Mutating a nanobody against a bacterial Aha1-like protein

The starting design is a 121-residue nanobody that sits against loops, strands and a helix of its target, a bacterial Activator of Hsp90 ATPase homologue 1/2-like C-terminal domain-containing protein. All structures and binding effects here are computed, and none is measured.

Target sequence: MTAPAAIRLTRTLPHPPANVWAALTDPAIHAQWWAAGDVRPVVGHRFTLDMGRWGMQPCEVLVAEEARRLAYAFAPGVLNTVITWTLVPEGDGTRLSLEHAGFDPDSPMGKTAFEGMRAGWPMVIDRLAAVLAA

Starting nanobody: QLQLVESGGGLVQAGGSMRLSCAASGTVTAYPMGWHRQAPGKQRELVARIALESIKYDDSVKGRFTISRDNTKNTVYLQMNSLKVEDTAVYYCAADIPGRFSRDDNDWAYWGQGTQVTVSS

Predicted complex (target, then binder):
């Protein structure tokens, strides 16, 4: 058995952690840079993300540490992955880290989704930075 | 670079049936795939799309058209039954990169060249 695969990215943003946190947890802001959905920083909160062609993907909040860490299960029953956002203050800004983990490298779905999301996450994070700068 | 080649178009009488094929140049098991059409004087519009967990049809074709895929052949099909004159269009196969997000039904990463379907009364 091959170990599950993970995508890891880090970006320094010239915005305070509270502003970055709002973009991750306010559905109106979240929809501007990624998928529409009722994201909320409440452990156990279930919501869906509108992934367009892939349909509505179920999620469940696992960790909600205000302005520090947000984690949620992403697409259980389909991908069975976890998305984790970590915010560390850095000067007047934030070092934002993404980990999207649990991809099954032995399944065609898991392998292909890993490659596609690894290529796509930088563009999504670029949009997040652009929304924060607006 | 993924390439898509449509086939199976032509002339058909109203009420008839036709099957379109879209052959991909590589493995497309996890790729969102779709069929679009562009009627004369109209914008290109989604007809049907398939991803592993979901299928969507335009309301005008629901119950008449069926999208399917054969992953061993890297091919997506559009079975068109009970054809109407208003189904006349160029039909395009499309695919997107897995993990890529867009809300625009016409914003796909890869497109075929199109195949003409003409439904005569």
């Amino acid at each position: 058995m091959t170990a599950p695969a993970a995508i890891r990215l880090t970006r320094t943003l010239p915005h305070p952690p509270a502003n970055v946190w709002a973009a991750l947890t306010d559905p109106a802001i979240h929809a501007q840079w990624w998928a529409a959905g009722d994201v909320r920083p409440v452990v156990g909160h279930r919501f869906t993300l509108d992934m367009g062609r892939w349909g509505m993907q179920p999620c469940e909040v696992l960790v909600a540490e205000e302005a520090r860490r947000l984690a949620y299960a992403f697409a259980p029953g389909v991908l069975n992955t976890v998305i984790t956002w970590t915010l560390v203050p850095e000067g007047d800004g934030t070092r934002l880290s993404l980990e999207h983990a649990g991809f099954d490298p032995d399944s065609p779905m898991g392998k292909t989704a890993f490659e596609g999301m690894r290529a796509g996450w930088p563009m999504v994070i670029d949009r997040l930075a652009a929304v924060l700068a607006a | 670079q993924l390439q898509l080649v449509e086939s199976g178009g032509g002339l058909v009488q109203a009420g008839g049936s036709m099957r379109l094929s879209c052959a991909a140049s590589g493995t497309v098991t996890a790729y969102p795939m779709g069929w679009h059409r562009q009627a004369p004087g109209k914008q290109r519009e989604l007809v049907a799309r398939i991803a592993l967990e979901s299928i969507k049809y335009d309301d005008s074709v629901k119950g008449r058209f069926t999208i399917s895929r054969d992953n061993t052949k890297n091919t997506v099909y559009l079975q068109m039954n009970s054809l109407k004159v208003e189904d006349t269009a160029v039909y395009y196969c499309a695919a997107d990169i897995p993990g890529r997000f867009s809300r625009d039904d016409n914003d796909w990463a890869y497109w075929g060249q199109g195949t003409q379907v003409t439904v005569s009364s």

Numbering runs sequentially along each chain, not by an antibody scheme. The binder's Pro32 (CDR1), Arg49 and Ala51 (CDR2), and Asp96, Pro98 and Trp108 (CDR3) gather around target loop residues Arg53 and Trp54. Binder Ala30 and Leu52 meet the target helix at Met109, while binder Phe101 lies against target Trp34, Ala35 and Met51. Every mutation is made in the binder and judged against the working design, the best one so far.

1. Arg103→Gly removes a CDR3 side chain that hydrogen-bonds to the backbone of target Ala31 and Trp34. The mutation is predicted to weaken binding and is dropped. The variant cannot be placed reliably on the target, but lost hydrogen bonds and a floppier loop are plausible causes.

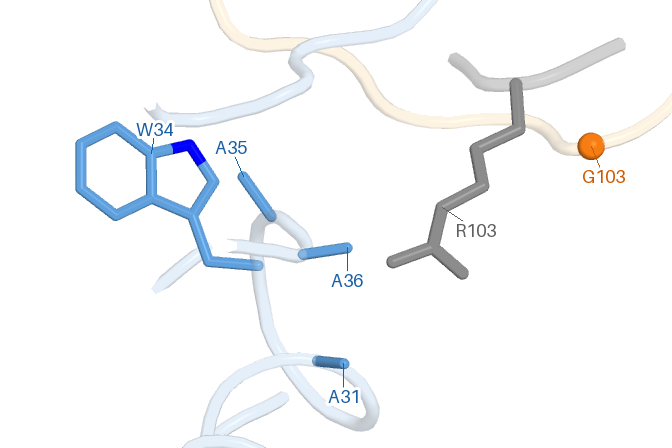
Arg103→Gly, with the old side chain in gray, the new residue in orange, and target Ala31, Trp34, Ala35 and Ala36 in blue. Throughout, dashed lines are the polar contacts of just the one model drawn; the description keeps to bonds found in a majority of the models.

2. Trp108→Asp replaces a CDR3 ring that rests against target Arg53. Computed binding goes down, so tryptophan stays. No dependable bound structure emerges. Although aspartate could pair with arginine, a broad aromatic face probably serves better here than an opposite charge.

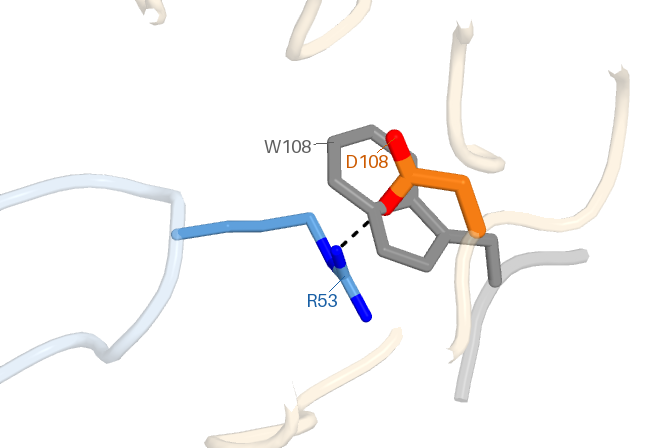
Trp108→Asp beside target Arg53.

3. Gly99→Phe adds a side chain where CDR3 only grazes target Trp54, Gly116 and Met117. It is predicted to strengthen binding, and Phe99 enters the working design. The ring contacts target Met51, Trp54, Gln57, Phe74, Val78, Leu79 and Met117, and binder Leu52 now reaches target Trp54 too. The likely gain comes from filling a largely hydrophobic pocket that glycine leaves empty.

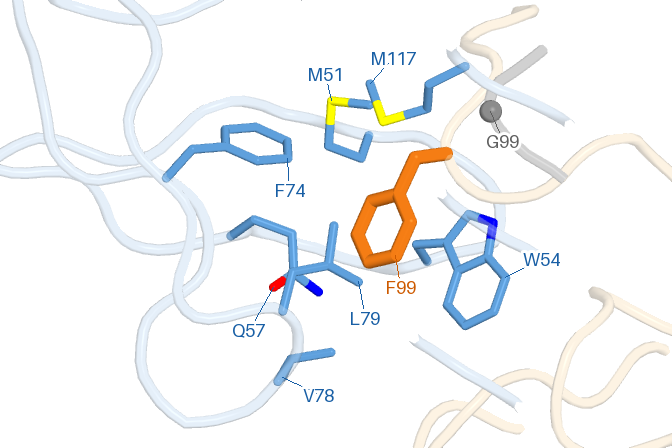
Gly99→Phe with target Met51, Trp54, Gln57, Phe74, Val78, Leu79 and Met117.

4. Phe99→Ile exchanges the ring in that pocket for a smaller, branched side chain. Computed binding falls sharply, and Phe99 is retained. The variant's placement is uncertain. Hydrophobicity alone seems insufficient, perhaps because isoleucine lacks the ring's reach and flat shape.

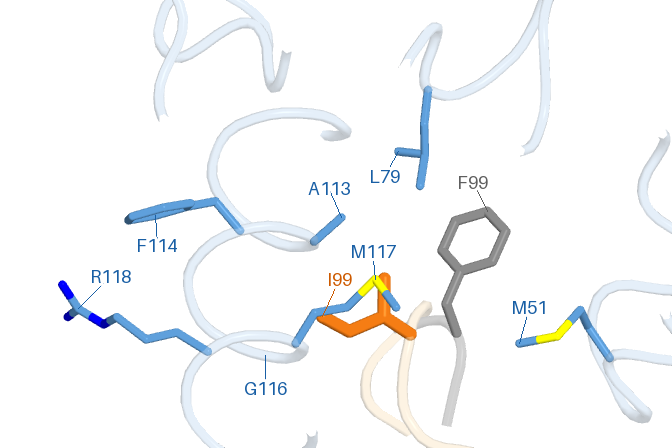
Phe99→Ile laid onto the earlier design's pose, near target Met51, Leu79, Ala113, Phe114 and Met117.

5. Thr29→Ile alters a CDR1 residue in faint contact with target Trp54 and Met109. This step is predicted to weaken binding and is not kept. Isoleucine settles against target Met109, but binder Pro98 loses target Ala113 and binder Phe99 loses target Val78. The added contact at the edge may cost CDR3 some of its fit.

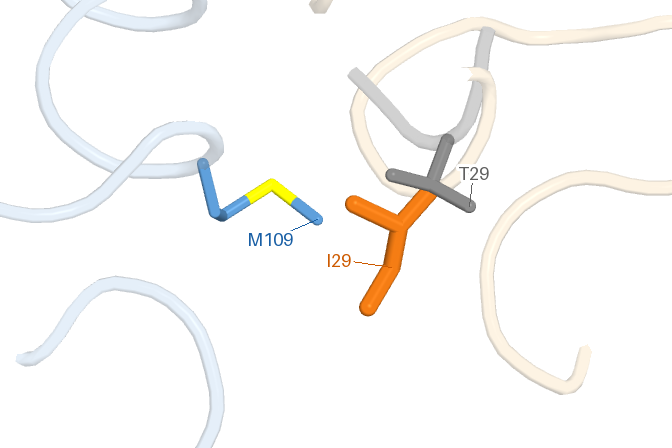
Thr29→Ile beside target Met109.

6. Pro98→Leu and Trp108→Tyr come together in CDR3, where the proline touches target Thr112 and Ala113 and the tryptophan touches target Arg53. Computed binding drops steeply, and both are discarded. With no trustworthy model of the complex, the cause could be the loss of proline's rigidity, the smaller ring at 108, or both.

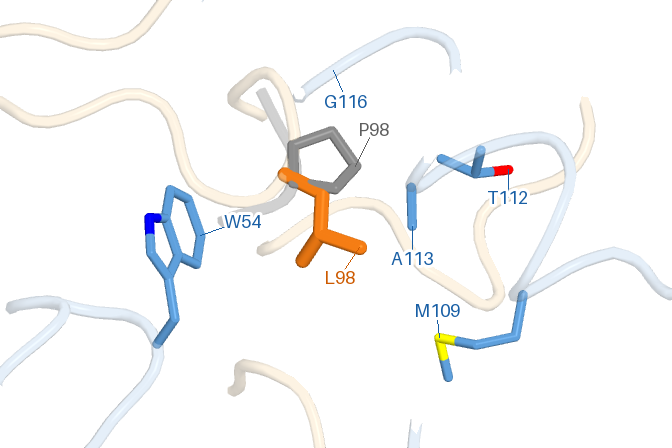
Pro98→Leu with target Trp54, Met109, Thr112, Ala113 and Gly116.

7. Phe99→Gly takes the ring out of the target pocket, while Trp108→Phe shrinks the one beside target Arg53. The pair is predicted to weaken binding greatly, leaving the working design unchanged. How the variant would sit is unclear. An emptied pocket fits step 3, though the change at 108 may contribute.

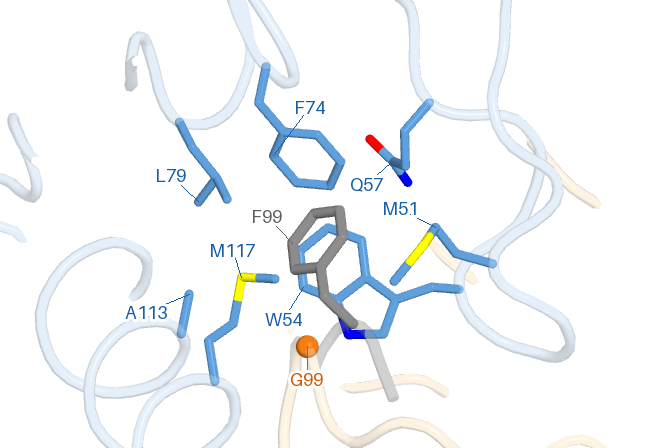
Phe99→Gly near target Met51, Trp54, Gln57, Phe74, Leu79 and Met117.

8. Pro32→Leu changes a CDR1 contact with target Arg53 and Trp54, and Ile97→Tyr changes a CDR3 contact with target Gly116. Computed binding goes up by a large margin, and both join Phe99 in the working design. Leu32 keeps the same partners, while Tyr97 spreads along the target helix over Thr112, Glu115 and Gly116. Binder Pro98 and Phe99 also reach target Met109, and Phe99 trades target Met117 for Ala75. Broader helix coverage and a snugger fit at the loop may both help, and this step cannot separate them.

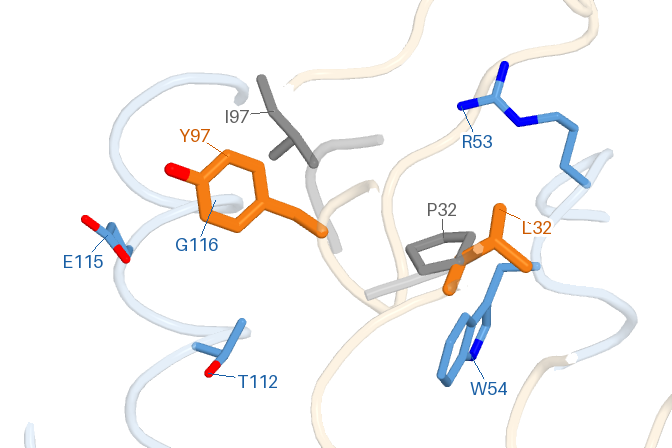
Pro32→Leu and Ile97→Tyr with target Arg53, Trp54, Thr112, Glu115 and Gly116.

9. Tyr31→Thr in CDR1 and Trp108→His replace rings lying against target Thr112 and Arg53, respectively. A large fall in computed binding rules the pair out. Thr31 touches target Met109 instead, and His108 hydrogen-bonds to target Arg53, whose backbone loses its bond to binder Arg49. The new hydrogen bond apparently cannot make up for this loss and the reduced aromatic surface.

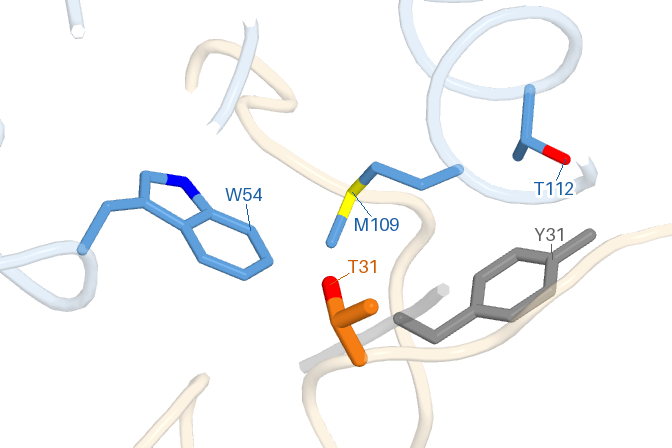
Tyr31→Thr with target Trp54, Met109 and Thr112.

10. Leu32→Asn puts a polar side chain of similar size where leucine meets target Arg53 and Trp54. It is predicted to weaken binding markedly, so Leu32 stays. Asparagine keeps those neighbors, but the working design's backbone hydrogen bonds from binder Ser102 to target Met51 and Arg53 disappear. A nonpolar residue probably suits the tryptophan face better and may help hold CDR3 in register.

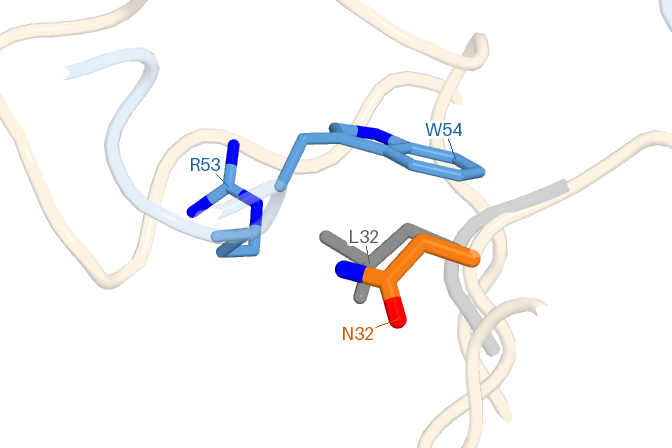
Leu32→Asn beside target Arg53 and Trp54.

11. Pro98→Leu and Phe99→Gly change neighbors, the first touching target Trp54, Met109, Thr112 and Ala113 and the second filling the pocket. Computed binding goes far down, and neither is kept. Leu98 retains only Trp54 and Met109, Gly99 makes little contact, and binder Leu32, Ala51 and Leu52 all part from target Trp54. The original pair likely supports the whole cluster around that tryptophan.

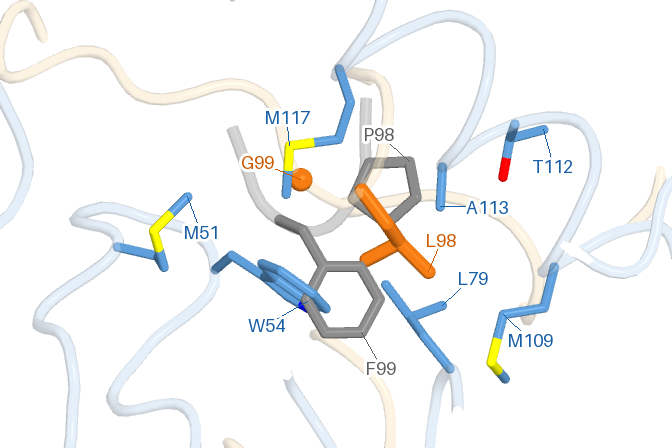
Pro98→Leu and Phe99→Gly near target Met51, Trp54, Leu79, Met109, Thr112 and Ala113.

12. Phe101→Leu and Ser102→Leu alter CDR3 where the ring contacts target Trp34, Ala35 and Met51 and the serine hydrogen-bonds to target Met51 and Arg53. Together they are predicted to weaken binding severely and are set aside. Leu101 keeps target Trp34, and the leucines reach another target patch that includes Trp121, Met123 and Val124. The serine's bonds vanish, as does binder Asp104's backbone bond to Arg53. The loop seems to be drawn away from its polar anchors, with the new hydrophobic contacts a poor substitute.

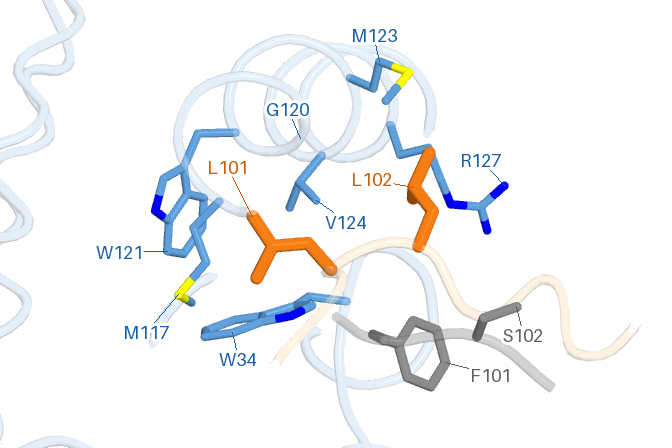
Phe101→Leu and Ser102→Leu with target Trp34, Met117, Gly120, Trp121, Met123, Val124 and Arg127.

13. Ala30→Ser adds a hydroxyl where CDR1 touches target Pro108, and Asp96→Phe replaces a salt-bridge partner of target Arg53. Computed binding declines heavily, so the working design stands. The variant has no reliable bound arrangement. Replacing the salt bridge with a bulky ring is a plausible cause, but the serine's share is unknown.

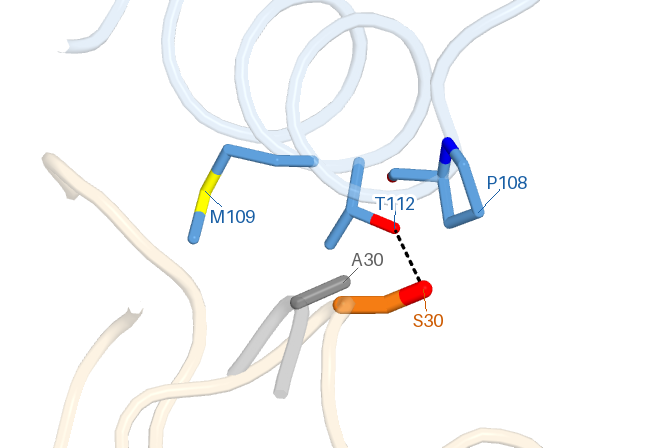
Ala30→Ser with target Pro108, Met109 and Thr112.

14. Tyr97→Asp and Trp108→Phe change the ring covering target Thr112, Glu115 and Gly116 and the ring against target Arg53. This step is predicted to weaken binding greatly and is rejected. Both new residues make only glancing contact, and binder Ser102 loses its backbone bonds. Reduced packing is a likely reason, perhaps with repulsion between Asp97 and target Glu115.

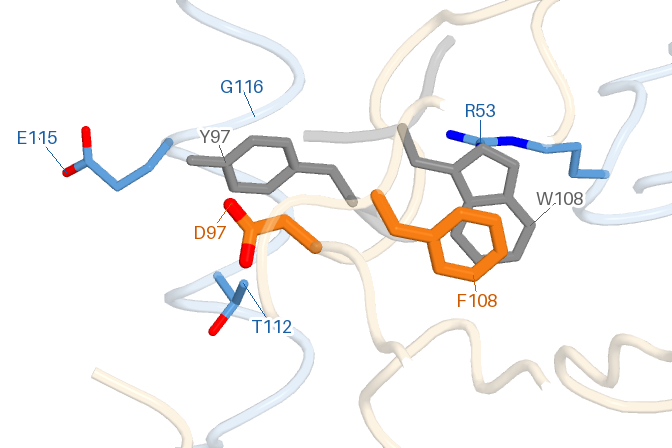
Tyr97→Asp and Trp108→Phe with target Arg53, Thr112, Glu115 and Gly116.

15. Tyr97→Pro changes that helix-facing tyrosine alone. Computed binding goes down sharply, and Tyr97 remains. Proline touches only target Gly116, while binder Arg49 and Ser102 lose their hydrogen bonds to the target backbone. It probably both covers too little of the helix and constrains CDR3 unfavorably.

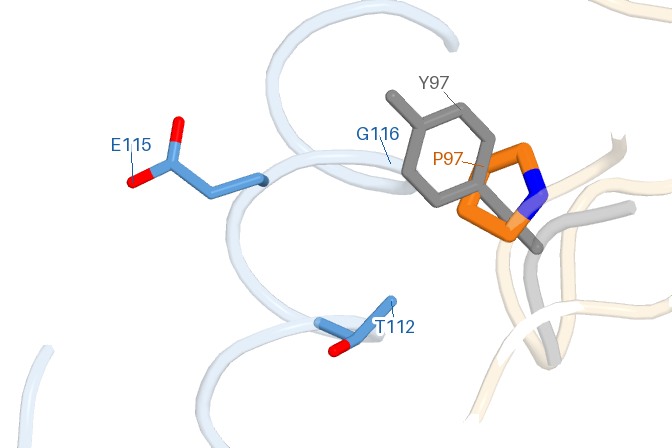
Tyr97→Pro with target Thr112, Glu115 and Gly116.

16. Ala30→Leu enlarges the residue touching target Pro108, and Asp96→Ala removes the carboxylate paired with target Arg53. The combination is predicted to weaken binding by a wide margin and is dropped. Leu30 extends across target Pro108, Met109 and Thr112, but Arg53 loses both the salt bridge and its backbone bond to binder Arg49. As in step 13, this suggests that Asp96 matters, although position 30 changes both times.

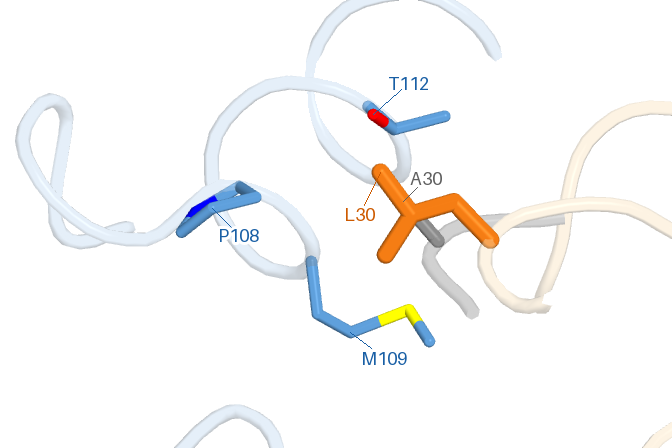
Ala30→Leu with target Pro108, Met109 and Thr112.

17. Ser102→Glu replaces the serine bonded to target Met51 and Arg53, while Asp107→Glu lengthens a CDR3 residue that now only brushes Arg53. Computed binding falls a long way, and neither mutation is adopted. Glu102 finds no stable partner, Glu107 remains marginal, and binder Phe101 loses target Ala35. Local geometry appears to matter more than extra negative charge near the arginine.

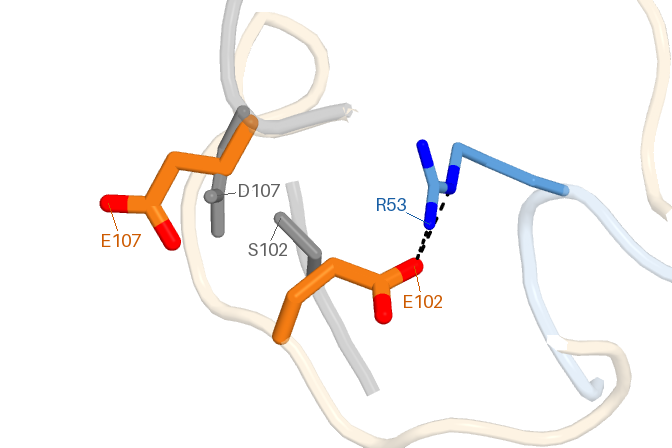
Ser102→Glu and Asp107→Glu beside target Arg53, with the old binder laid onto the new pose.

The best design is the one from step 8, carrying Pro32→Leu, Ile97→Tyr and Gly99→Phe. Its computed binding is far stronger than that of the starting design, and its interface is predicted with confidence.

Final nanobody: QLQLVESGGGLVQAGGSMRLSCAASGTVTAYLMGWHRQAPGKQRELVARIALESIKYDDSVKGRFTISRDNTKNTVYLQMNSLKVEDTAVYYCAADYPFRFSRDDNDWAYWGQGTQVTVSS

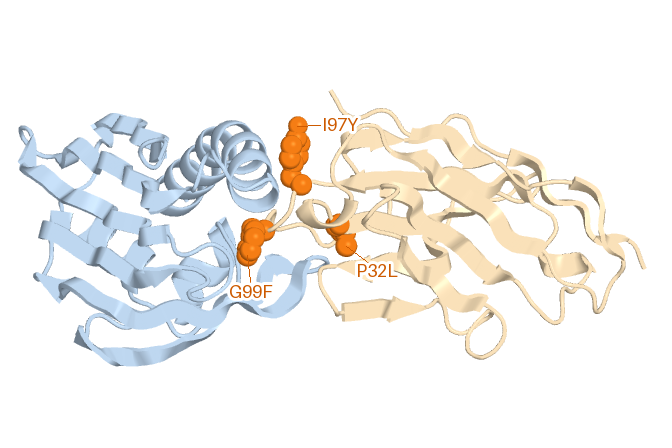
The whole final complex, with the target in pale blue, the binder in pale orange and the side chains that differ from the start as orange spheres.

Against this target, the predictions favor a binder that fills the pocket lined by target Trp54, Phe74, Val78 and Leu79 with an aromatic ring, as Phe99 does. They also favor a broad side chain such as Tyr97 along the target helix and a nonpolar one such as Leu32 against target Arg53 and Trp54. Binder Pro98 bridges Trp54 and the helix, and binder Phe101 covers the patch at target Trp34, though neither is mutated alone.

Around target Arg53, the predictions favor the binder's large aromatic Trp108 and a precise polar network: the Asp96 salt bridge, the Arg49 hydrogen bond, and a small Ser102 whose backbone pairs with the target's. The evidence for positions 96 and 102 comes from paired mutations. Binder Arg103, which ends up in a salt bridge with target Asp50, is preferred to glycine in the starting design.

The changes to avoid, by these predictions, are removing the rings at binder positions 97 and 99, making position 32 polar, and adding acids merely because an arginine is near. Extra hydrophobic contact at the edges is also disfavored when it comes with a loss of central packing or hydrogen bonds.